The target is a tetratricopeptide repeat-containing protein.

Target sequence: MKKWMFFGALLCLGLGGCATHGCDTSAPGSPCRADYLLYQNDMLQAKLLINERREENYELASALLKRAAKQDATGEAEFYQAVLLIRLGADEHQVNDMLKESADRKYPLAIALLAERTATRDQEKALIYRSQYDELDVAKSGYPSFAQALIVVNKLVARNK

Starting binder: DLEDLSEEDTEEILAFITELHNKLAEKIEELSEDDKKKILKKLEKLAKEELGDKYSFKASVEGDNIFIVFRPTGKKFSDDFKEKMLEIIKDN

Modelled complex:
């Protein structure tokens, strides 16, 4: 345990504002547990709002994802932000930048979507994304196949049909 | 516009969801599943009564997780409404 964390933890006991590094997220009632649960709630709320497909809810969904991204190491928050950008017809560079942030964290759906979106303009780069996906599929049991990932992302980015 | 969600309104909703979530998270580990559902029903009832059909409030429990969703309509939450929601958590 880092020594500066001892000082921070002692000072923050009354507010739950202890240093987050080195906190046990599985300990009931700890500040790290509360922050972790809030992060999970932010992600679930945003995905529920996105699934309801009501555009008036997309601003809140985006704000929830931006907050979740501060703690999310998986790239999922950036991926769903990109889904919202696509549904709203945002600039292609803005969309691709968001997907690249997600893919840099090895989020499978972002890599699959980049491979698909790149294929019409830069087939060589699309094959690189496809290869990156294949490396993930081999390295981790339970990931969807590339074909299944494309089915999922195409459903997610489709506007109400 | 009057029904568009401003950045300020979004931040207020996010802060209130955070406050509700944190207060419930502090308490929920001491509650039975039935007591969890009772609190959530009271919160949903109050939200429906105070915000009307223009607002959507949903809450659910999955294990230790409580999920709180407000559908934004561009209206700000009154201080009285926020206090009543927090009181339901405190009193149960």
């Amino acid at each position: 345990m880092k020594k500066w964390m001892f000082f921070g933890a002692l000072l923050c006991l009354g507010l739950g504002g202890c240093a987050t590094h080195g906190c046990d997220t599985s300990a009931p009632g700890s500040p790290c547990r509360a922050d972790y649960l809030l992060y999970q709630n932010d992600m679930l709320q945003a995905k529920l709002l996105i699934n309801e497909r009501r555009e008036e809810n997309y601003e809140l969904a985006s704000a929830l994802l931006k907050r979740a991204a501060k703690q999310d190491a998986t790239g999922e928050a950036e991926f769903y932000q990109a889904v919202l950008l696509i549904r709203l017809g945002a600039d292609e560079h803005q969309v691709n930048d968001m997907l690249k942030e997600s893919a840099d964290r090895k989020y499978p759906l972002a890599i699959a979507l980049l491979a698909e979106r790149t294929a019409t303009r830069d087939q060589e780069k699309a094959l690189i994304y496809r290869s990156q996906y294949d490396e993930l599929d081999v390295a981790k049991s339970g990931y969807p196949s590339f074909a299944q990932a494309l089915i999922v992302v195409n459903k997610l980015v489709a506007r109400n049909k | 516009d009057l029904e568009d969600l401003s950045e300020e309104d979004t931040e207020e909703i996010l802060a209130f969801i955070t406050e509700l979530h944190n207060k419930l998270a502090e308490k929920i580990e001491e509650l039975s599943e039935d007591d969890k559902k009772k609190i959530l029903k009271k919160l949903e009832k109050l939200a429906k009564e105070e915000l009307g059909d223009k607002y959507s409030f949903k809450a659910s429990v999955e294990g230790d997780n409580i999920f709180i969703v407000f559908r934004p309509t561009g209206k700000k939450f009154s201080d009285d409404f926020k206090e009543k929601m927090l009181e339901i958590i405190k009193d149960n």

All structures here are computed, and every verdict on binding comes from a prediction about the interface rather than a measurement.

## Step 1: L14W+T18F+I66H

In the binder's first helix, L14 rests against target A63, L64 and R67, and T18 hydrogen-bonds to R67. Binder I66, in the second strand, grazes target N41. The replacements are predicted to be damaging, and the starting design remains the incumbent. The variant cannot be placed reliably on the target. Two aromatic rings may crowd the surface around R67, but no replacement is isolated.

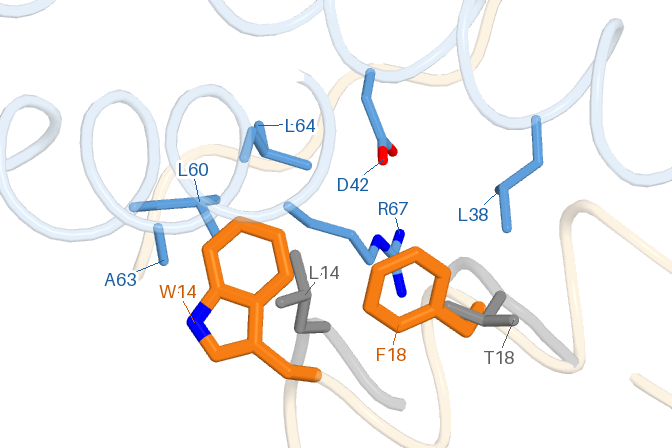
L14W and T18F overlaid on the earlier pose near target L64 and R67, with old side chains gray, new ones orange and target residues blue. Each close-up shows one of several predicted models, with close polar atoms joined by dashes; the description keeps to bonds found in a majority of the models.

## Step 2: L2S+E3N+T18Q

Binder L2 and E3, in the N-terminal loop, have no lasting target contact, while T18 hydrogen-bonds to target R67. The modelled interaction gets much stronger, and this variant becomes the incumbent.

Q18 keeps that bond and also reaches target L38. Binder L14 gains a backbone hydrogen bond with R67, T10 loses target E59, S2 stays free and N3 brushes target E56. Glutamine's longer reach is a plausible cause, though the loop replacements may contribute.

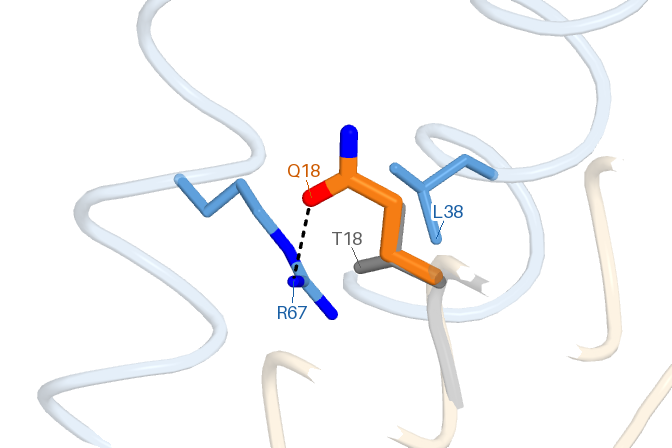
T18Q beside target L38 and R67, with the old binder overlaid on the new pose.

## Step 3: L14R+K58N+A59Y

Binder L14 lies against target A63, L64 and R67, whereas K58 and A59, in the binder's first strand, make no steady contact. This variant is a much poorer predicted binder and is dropped. No dependable pose emerges. Arginine would bring positive charge into a largely nonpolar patch beside R67, although the strand replacements could also disturb the binder's fold.

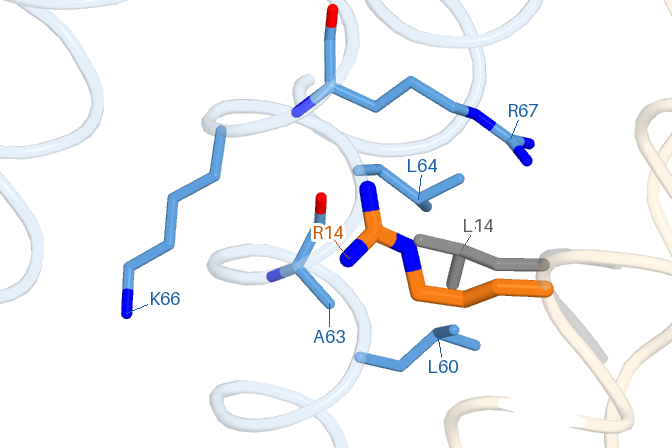
L14R overlaid on the earlier pose, near target L60, A63, L64, K66 and R67.

## Step 4: L14Y+E62F+I66N

Binder L14 again starts against target A63, L64 and R67. E62, in the first strand, has no regular partner, and I66 lightly touches target L37 and N41. The set is predicted to destabilize the complex greatly and is discarded. The binder's placement is uncertain, leaving no contacts to interpret. As in step 1, a ring at 14 accompanies a more polar residue at 66, and either could be responsible.

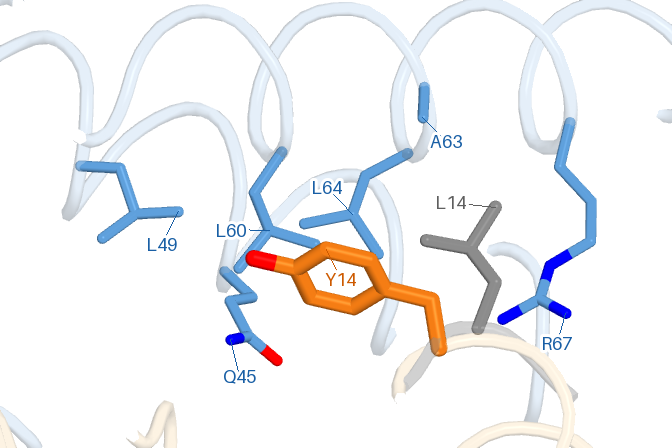
L14Y overlaid on the earlier pose, near target L60, A63, L64 and R67.

## Step 5: H21V

Binder H21, in the first helix, sits against target L37, L38 and N41. The replacement is predicted to be highly advantageous and joins the incumbent. Valine touches the same residues, and binder I66 now settles against L37. A compact, nonpolar side chain probably suits these leucines better than a polar ring does, and may let the strand come closer.

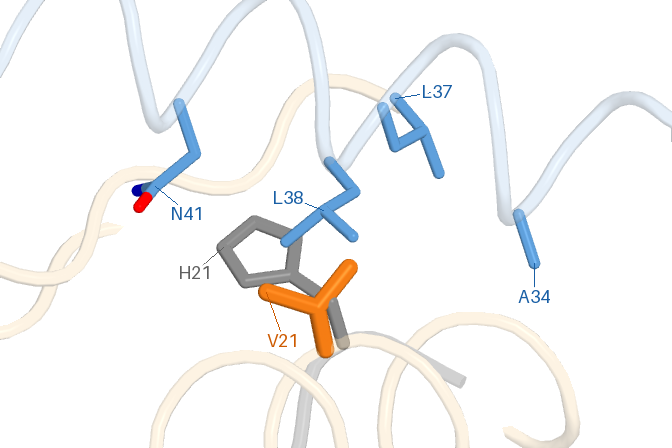
H21V with target A34, L37, L38 and N41.

## Step 6: L14M

Binder L14 contacts target A63, L64 and R67, with a backbone hydrogen bond to the last. The replacement is predicted to be tolerated, with no real change, so the incumbent keeps leucine. Methionine preserves these contacts and extends to target L60. Both side chains are flexible and hydrophobic, and they seem to fill this patch about equally well.

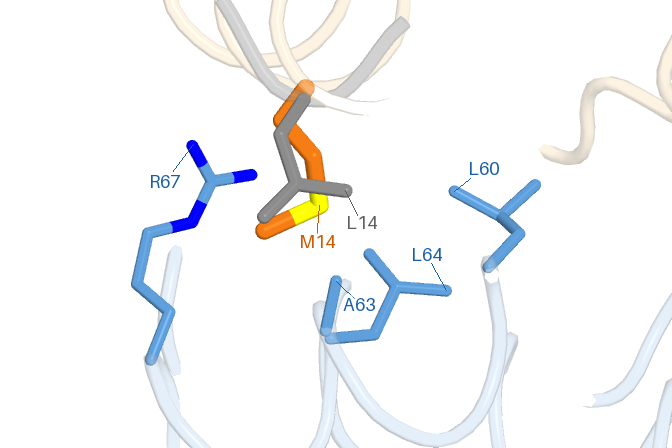
L14M with target L60, A63, L64 and R67.

## Step 7: R71L

Binder R71, at the end of the second strand, lies along target L49 and E52 and forms a salt bridge with E52. The predicted effect is negative, and arginine stays. Leucine still touches both residues but cannot pair with the glutamate, which suggests that the charge matters beyond simple packing.

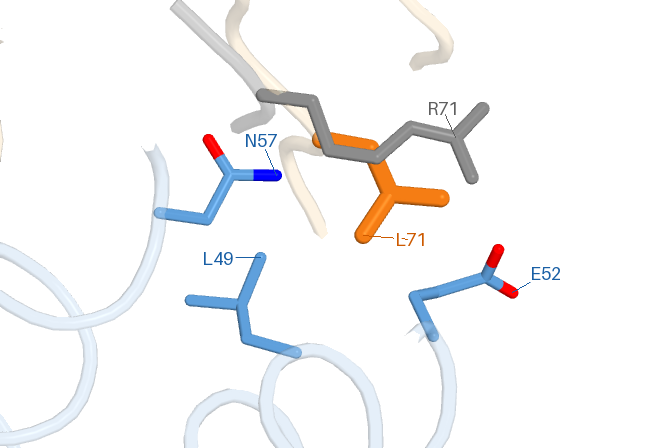
R71L with target L49, E52 and N57.

## Step 8: I68N+V69Q+R71Y

Along the binder's second strand, I68 has a backbone hydrogen bond with target N41, V69 touches target Q45, and R71 pairs with target E52. The modelled interaction gets far weaker, and the incumbent stands.

N68 keeps the backbone bond, Q69 contacts target L48, and Y71 touches target L49 and hydrogen-bonds to E52. Binder I66 loses target L37. A neutral bond may be a poor substitute for the salt bridge, and polar residues at 68 and 69 may also unsettle the strand.

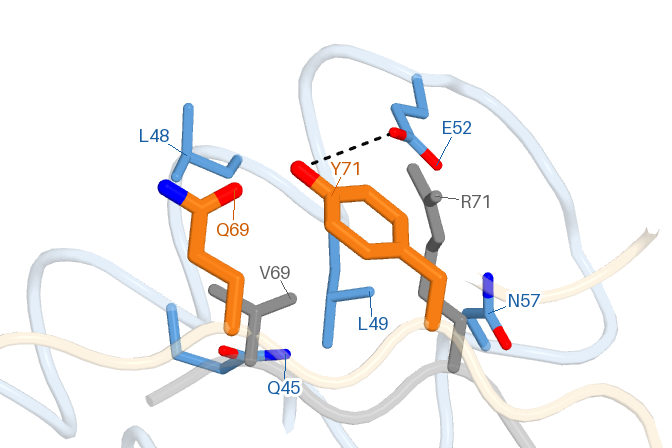
R71Y and V69Q with target Q45, L48, L49, E52 and N57.

## Step 9: E29K

Binder E29, late in the first helix, leans on P28 in a target loop. Reversing the charge is predicted to be damaging and is not adopted. Lysine only skims target G29, and binder I66 loses target L37. This end of the interface may loosen, but the contacts show no charged partner that would explain the preference.

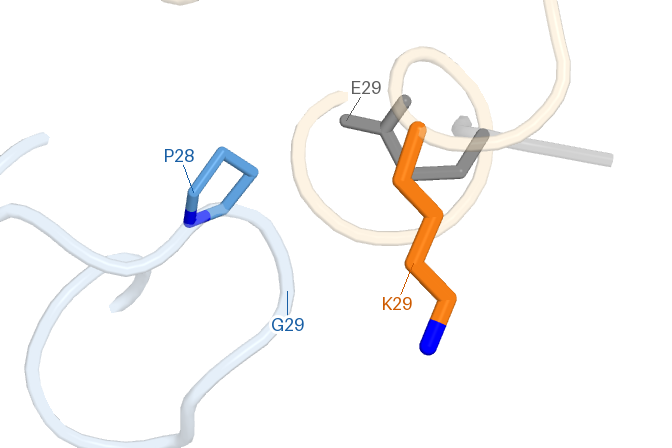
E29K beside target P28 and G29.

## Step 10: E7K+A25V+R71L

In the first helix, binder E7 grazes target E59 and A25 rests on target A34. Binder R71 forms its salt bridge with target E52. The result is a poorer predicted binder, so nothing carries forward.

K7 and V25 keep the same partners, L71 lies against target L48 and L49, and binder P72 gains a backbone hydrogen bond with target N57. Given step 7, losing the salt bridge could be enough to explain the decline.

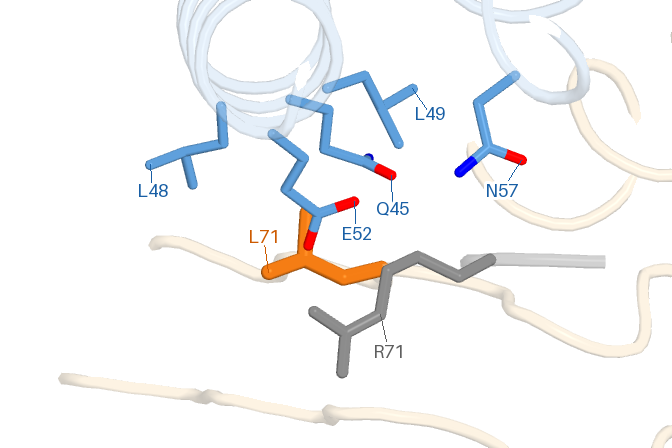
R71L with target Q45, L48, L49, E52 and N57.

## Step 11: N65K+F67R+R71E

In the binder's second strand, N65 brushes target R33, L37 and Q40, F67 covers target L44, and R71 pairs with target E52. The predicted effect is strongly negative, and the set is rejected. No trustworthy pose is found. Each replacement is chemically suspect: lysine would approach R33, arginine would face a leucine, and glutamate would meet the like charge of E52.

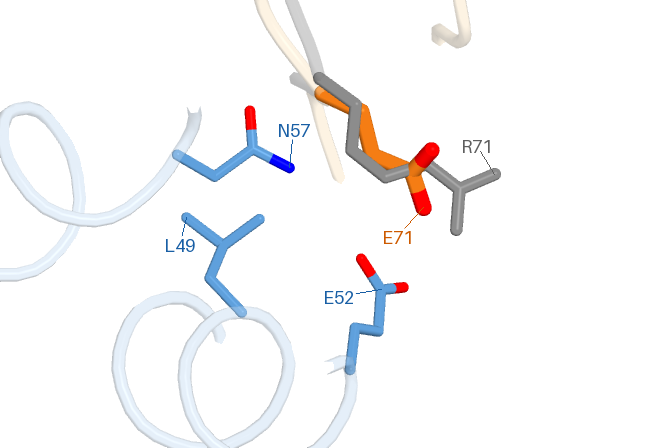
R71E overlaid on the earlier pose, near target L49, E52 and N57.

## Step 12: N65P+F70L+P72D

Binder N65 lightly touches target R33, L37 and Q40, F70 has a backbone hydrogen bond with target Q45, and P72, just past the strand, contacts target L60. Together the replacements are predicted to destabilize the complex severely, so the incumbent is unchanged.

P65 now meets target Q40 and L44, and L70 meets L60. D72 forms a salt bridge with target R54 but lies near the like-charged E56. Binder F67 gains a backbone bond with target N41, while those with Q45 and R33 disappear, as does I66's contact with L37. The strand appears to shift, perhaps because proline restricts its backbone.

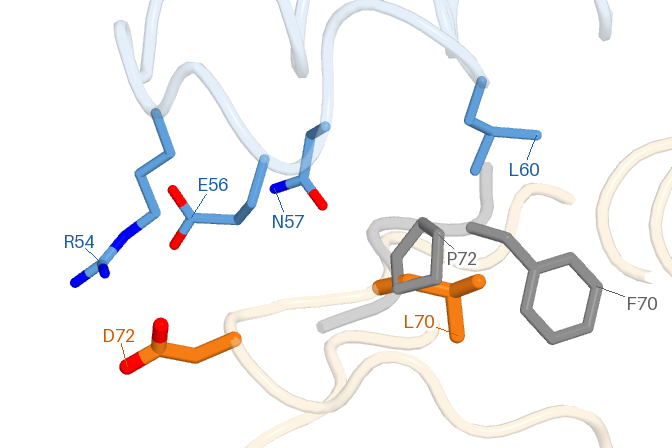
F70L and P72D near target R54, E56, N57 and L60, with the old binder overlaid on the new pose.

## Step 13: E7H+I13Y+A25V

In the binder's first helix, E7 skims target E59, I13 touches target L60, and A25 touches target A34. The modelled interaction gets weaker, and the variant is set aside. Yet Y13 keeps L60 and adds a hydrogen bond to target Q45, V25 also reaches target L37, and H7 still skims E59. These contacts do not explain the loss.

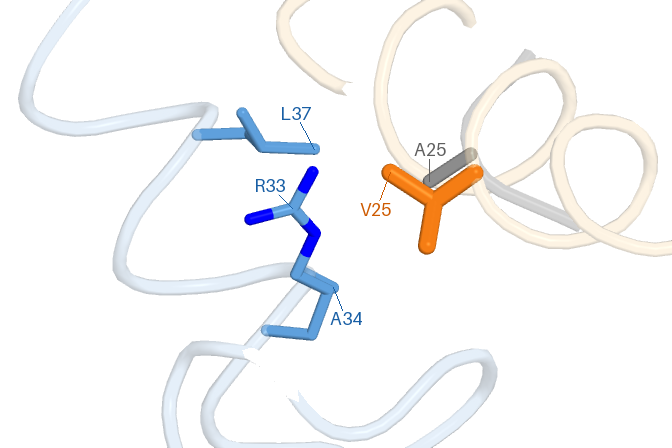
A25V with target R33, A34 and L37.

## Step 14: V21T

Binder V21 nestles against target L37, L38 and N41. Threonine is predicted to destabilize the complex, so valine stays. T21 retains the leucines but loses N41, and binder I66 loses L37. Threonine has nearly valine's shape, with a hydroxyl in place of a methyl, so this result and step 5 both point to a preference for nonpolar character.

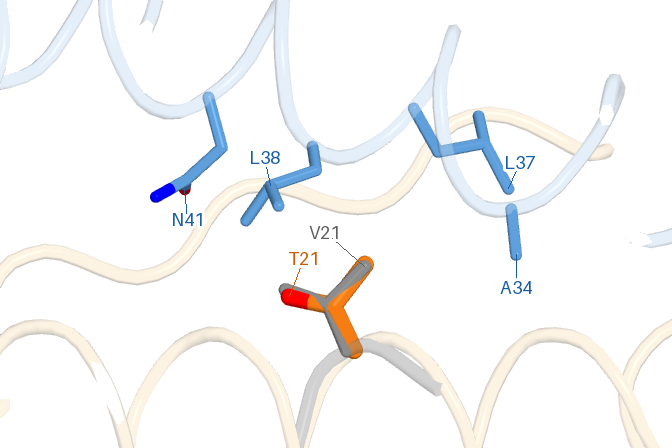
V21T with target A34, L37, L38 and N41.

## Step 15: L14M+I17Y+N22Y

Binder L14 rests against target A63, L64 and R67. Farther along the helix, I17 has only glancing contacts, including target N41, Q45 and L64, and N22 grazes target A34. The combination is predicted to be advantageous and becomes the incumbent.

Y17 fits against N41, Q45 and L64 and hydrogen-bonds to the N41 backbone. Y22 covers target A34 and L38 and hydrogen-bonds to target D35. M14 adds target L60, binder V69 gains target L44, and F70 now lies against Q45 and L60. Since L14M alone made little difference, the gain probably comes from one or both tyrosines, which can fill space with a ring and bond through a hydroxyl.

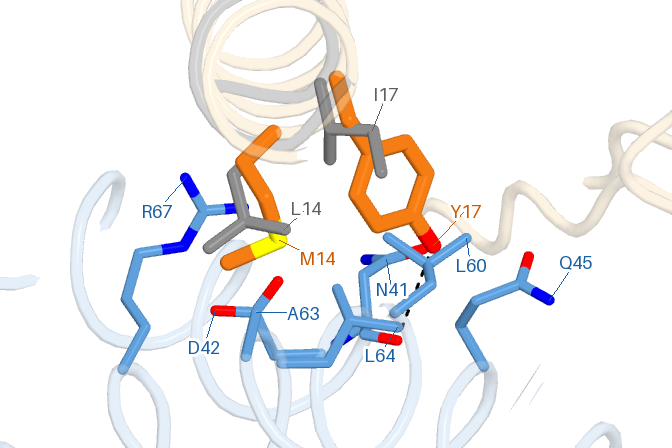
L14M and I17Y with target N41, D42, Q45, L60, A63, L64 and R67.

## Step 16: I66P+F70L+R71L

Binder I66 touches target L37 and has a backbone hydrogen bond with target N41. F70 contacts target Q45 and L60, and R71 pairs with target E52 while lying near the like-charged R54. This variant is a poorer predicted binder and is not kept.

P66 makes no lasting contact, L70 retains only its backbone bond with Q45, and L71 touches target L48, L49 and E52 without a salt bridge. Binder Y17 loses N41, and P72 loses target N57. Proline lacks a backbone NH and may disrupt the bonding around N41, though all three replacements remove interactions.

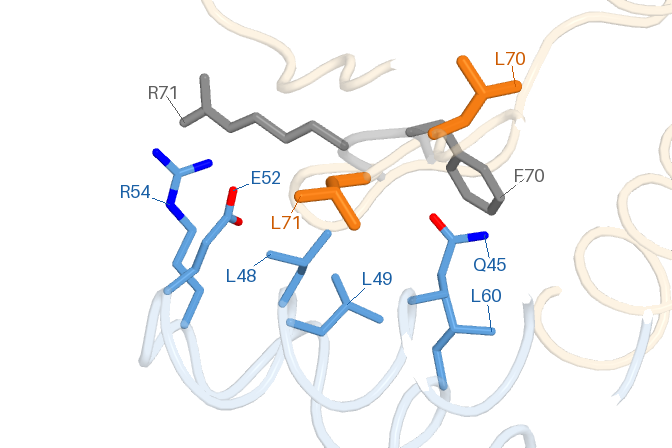
R71L and F70L with target Q45, L48, L49, E52, R54 and L60.

## Step 17: V69I+R71L+P72T

Binder V69 lies against target L44 and L48, R71 pairs with target E52, and P72 touches target L49 and N57. The predicted effect is negative, leaving the incumbent in place.

I69 keeps valine's partners, and L71 meets L48 and L49. Binder T72 and G74 form backbone hydrogen bonds with N57, but F70 loses its packing against target Q45 and L60. The new bonds apparently do not offset that loss and the missing salt bridge.

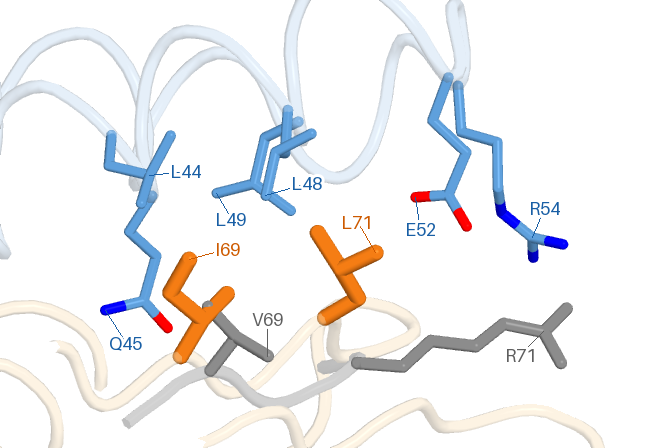
V69I and R71L with target L44, Q45, L48, L49, E52 and R54.

## Step 18: D64N

Binder D64, in the loop before the second strand, has a backbone hydrogen bond with target R33. The modelled interaction is essentially unchanged, and the incumbent keeps aspartate. Asparagine preserves the bond, suggesting that the charge here matters little in this pose.

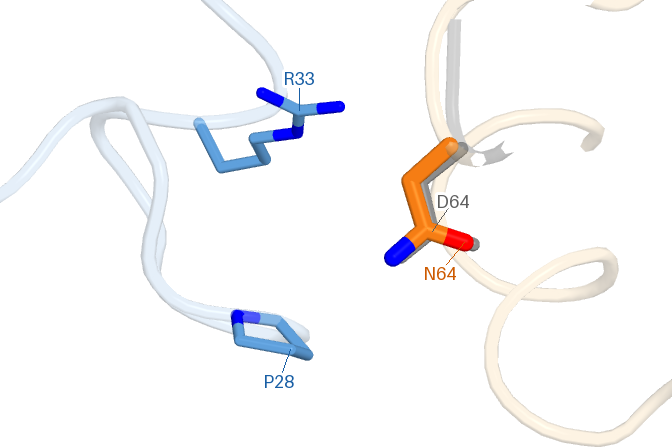
D64N near target P28 and R33.

## The final design

The best design is the incumbent from step 15, a far better predicted binder than the start, with a confidently modelled interface. It carries L2S+E3N+L14M+I17Y+T18Q+H21V+N22Y.

Final sequence: DSNDLSEEDTEEIMAFYQELVYKLAEKIEELSEDDKKKILKKLEKLAKEELGDKYSFKASVEGDNIFIVFRPTGKKFSDDFKEKMLEIIKDN

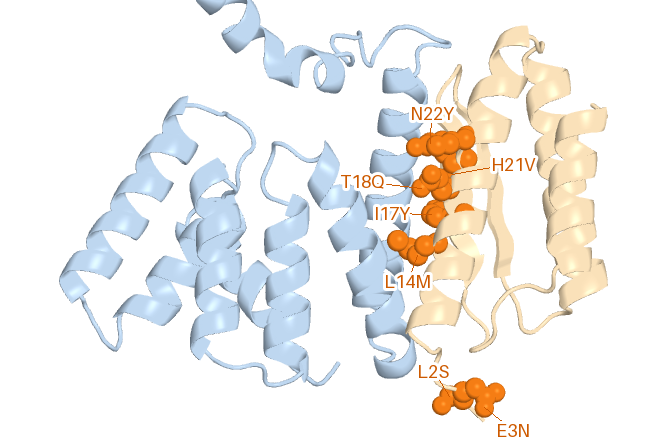
The final complex, with the target pale blue, the binder pale orange and side chains that differ from the start as orange spheres.

## What this target wants

The predictions favor a binder whose first helix and second strand share the target's helical surface. On the helix, the clearest preference is a compact, nonpolar valine at 21, facing target L37 and L38. Leucine or methionine suits 14, against target A63, L64 and R67. Glutamine at 18 spans target L38 and R67, and tyrosines at 17 and 22 combine packing with hydrogen bonds to target N41 and D35, though these three were favored only within combinations. Glutamate at 29 is preferred to lysine.

On the strand, the predictions favor arginine at 71, paired with target E52. The best design also keeps hydrophobic I66, F67, V69 and F70 against target L37, L44, L48 and L60, along with backbone hydrogen bonds to target N41 and Q45.

The predictions argue against polar residues at binder position 21 and against giving up the positive charge at 71. Less certainly, since they appeared only in combinations, they disfavor aromatic or charged residues at 14, proline at 65 or 66, and polar substitutes for the strand's hydrophobic residues.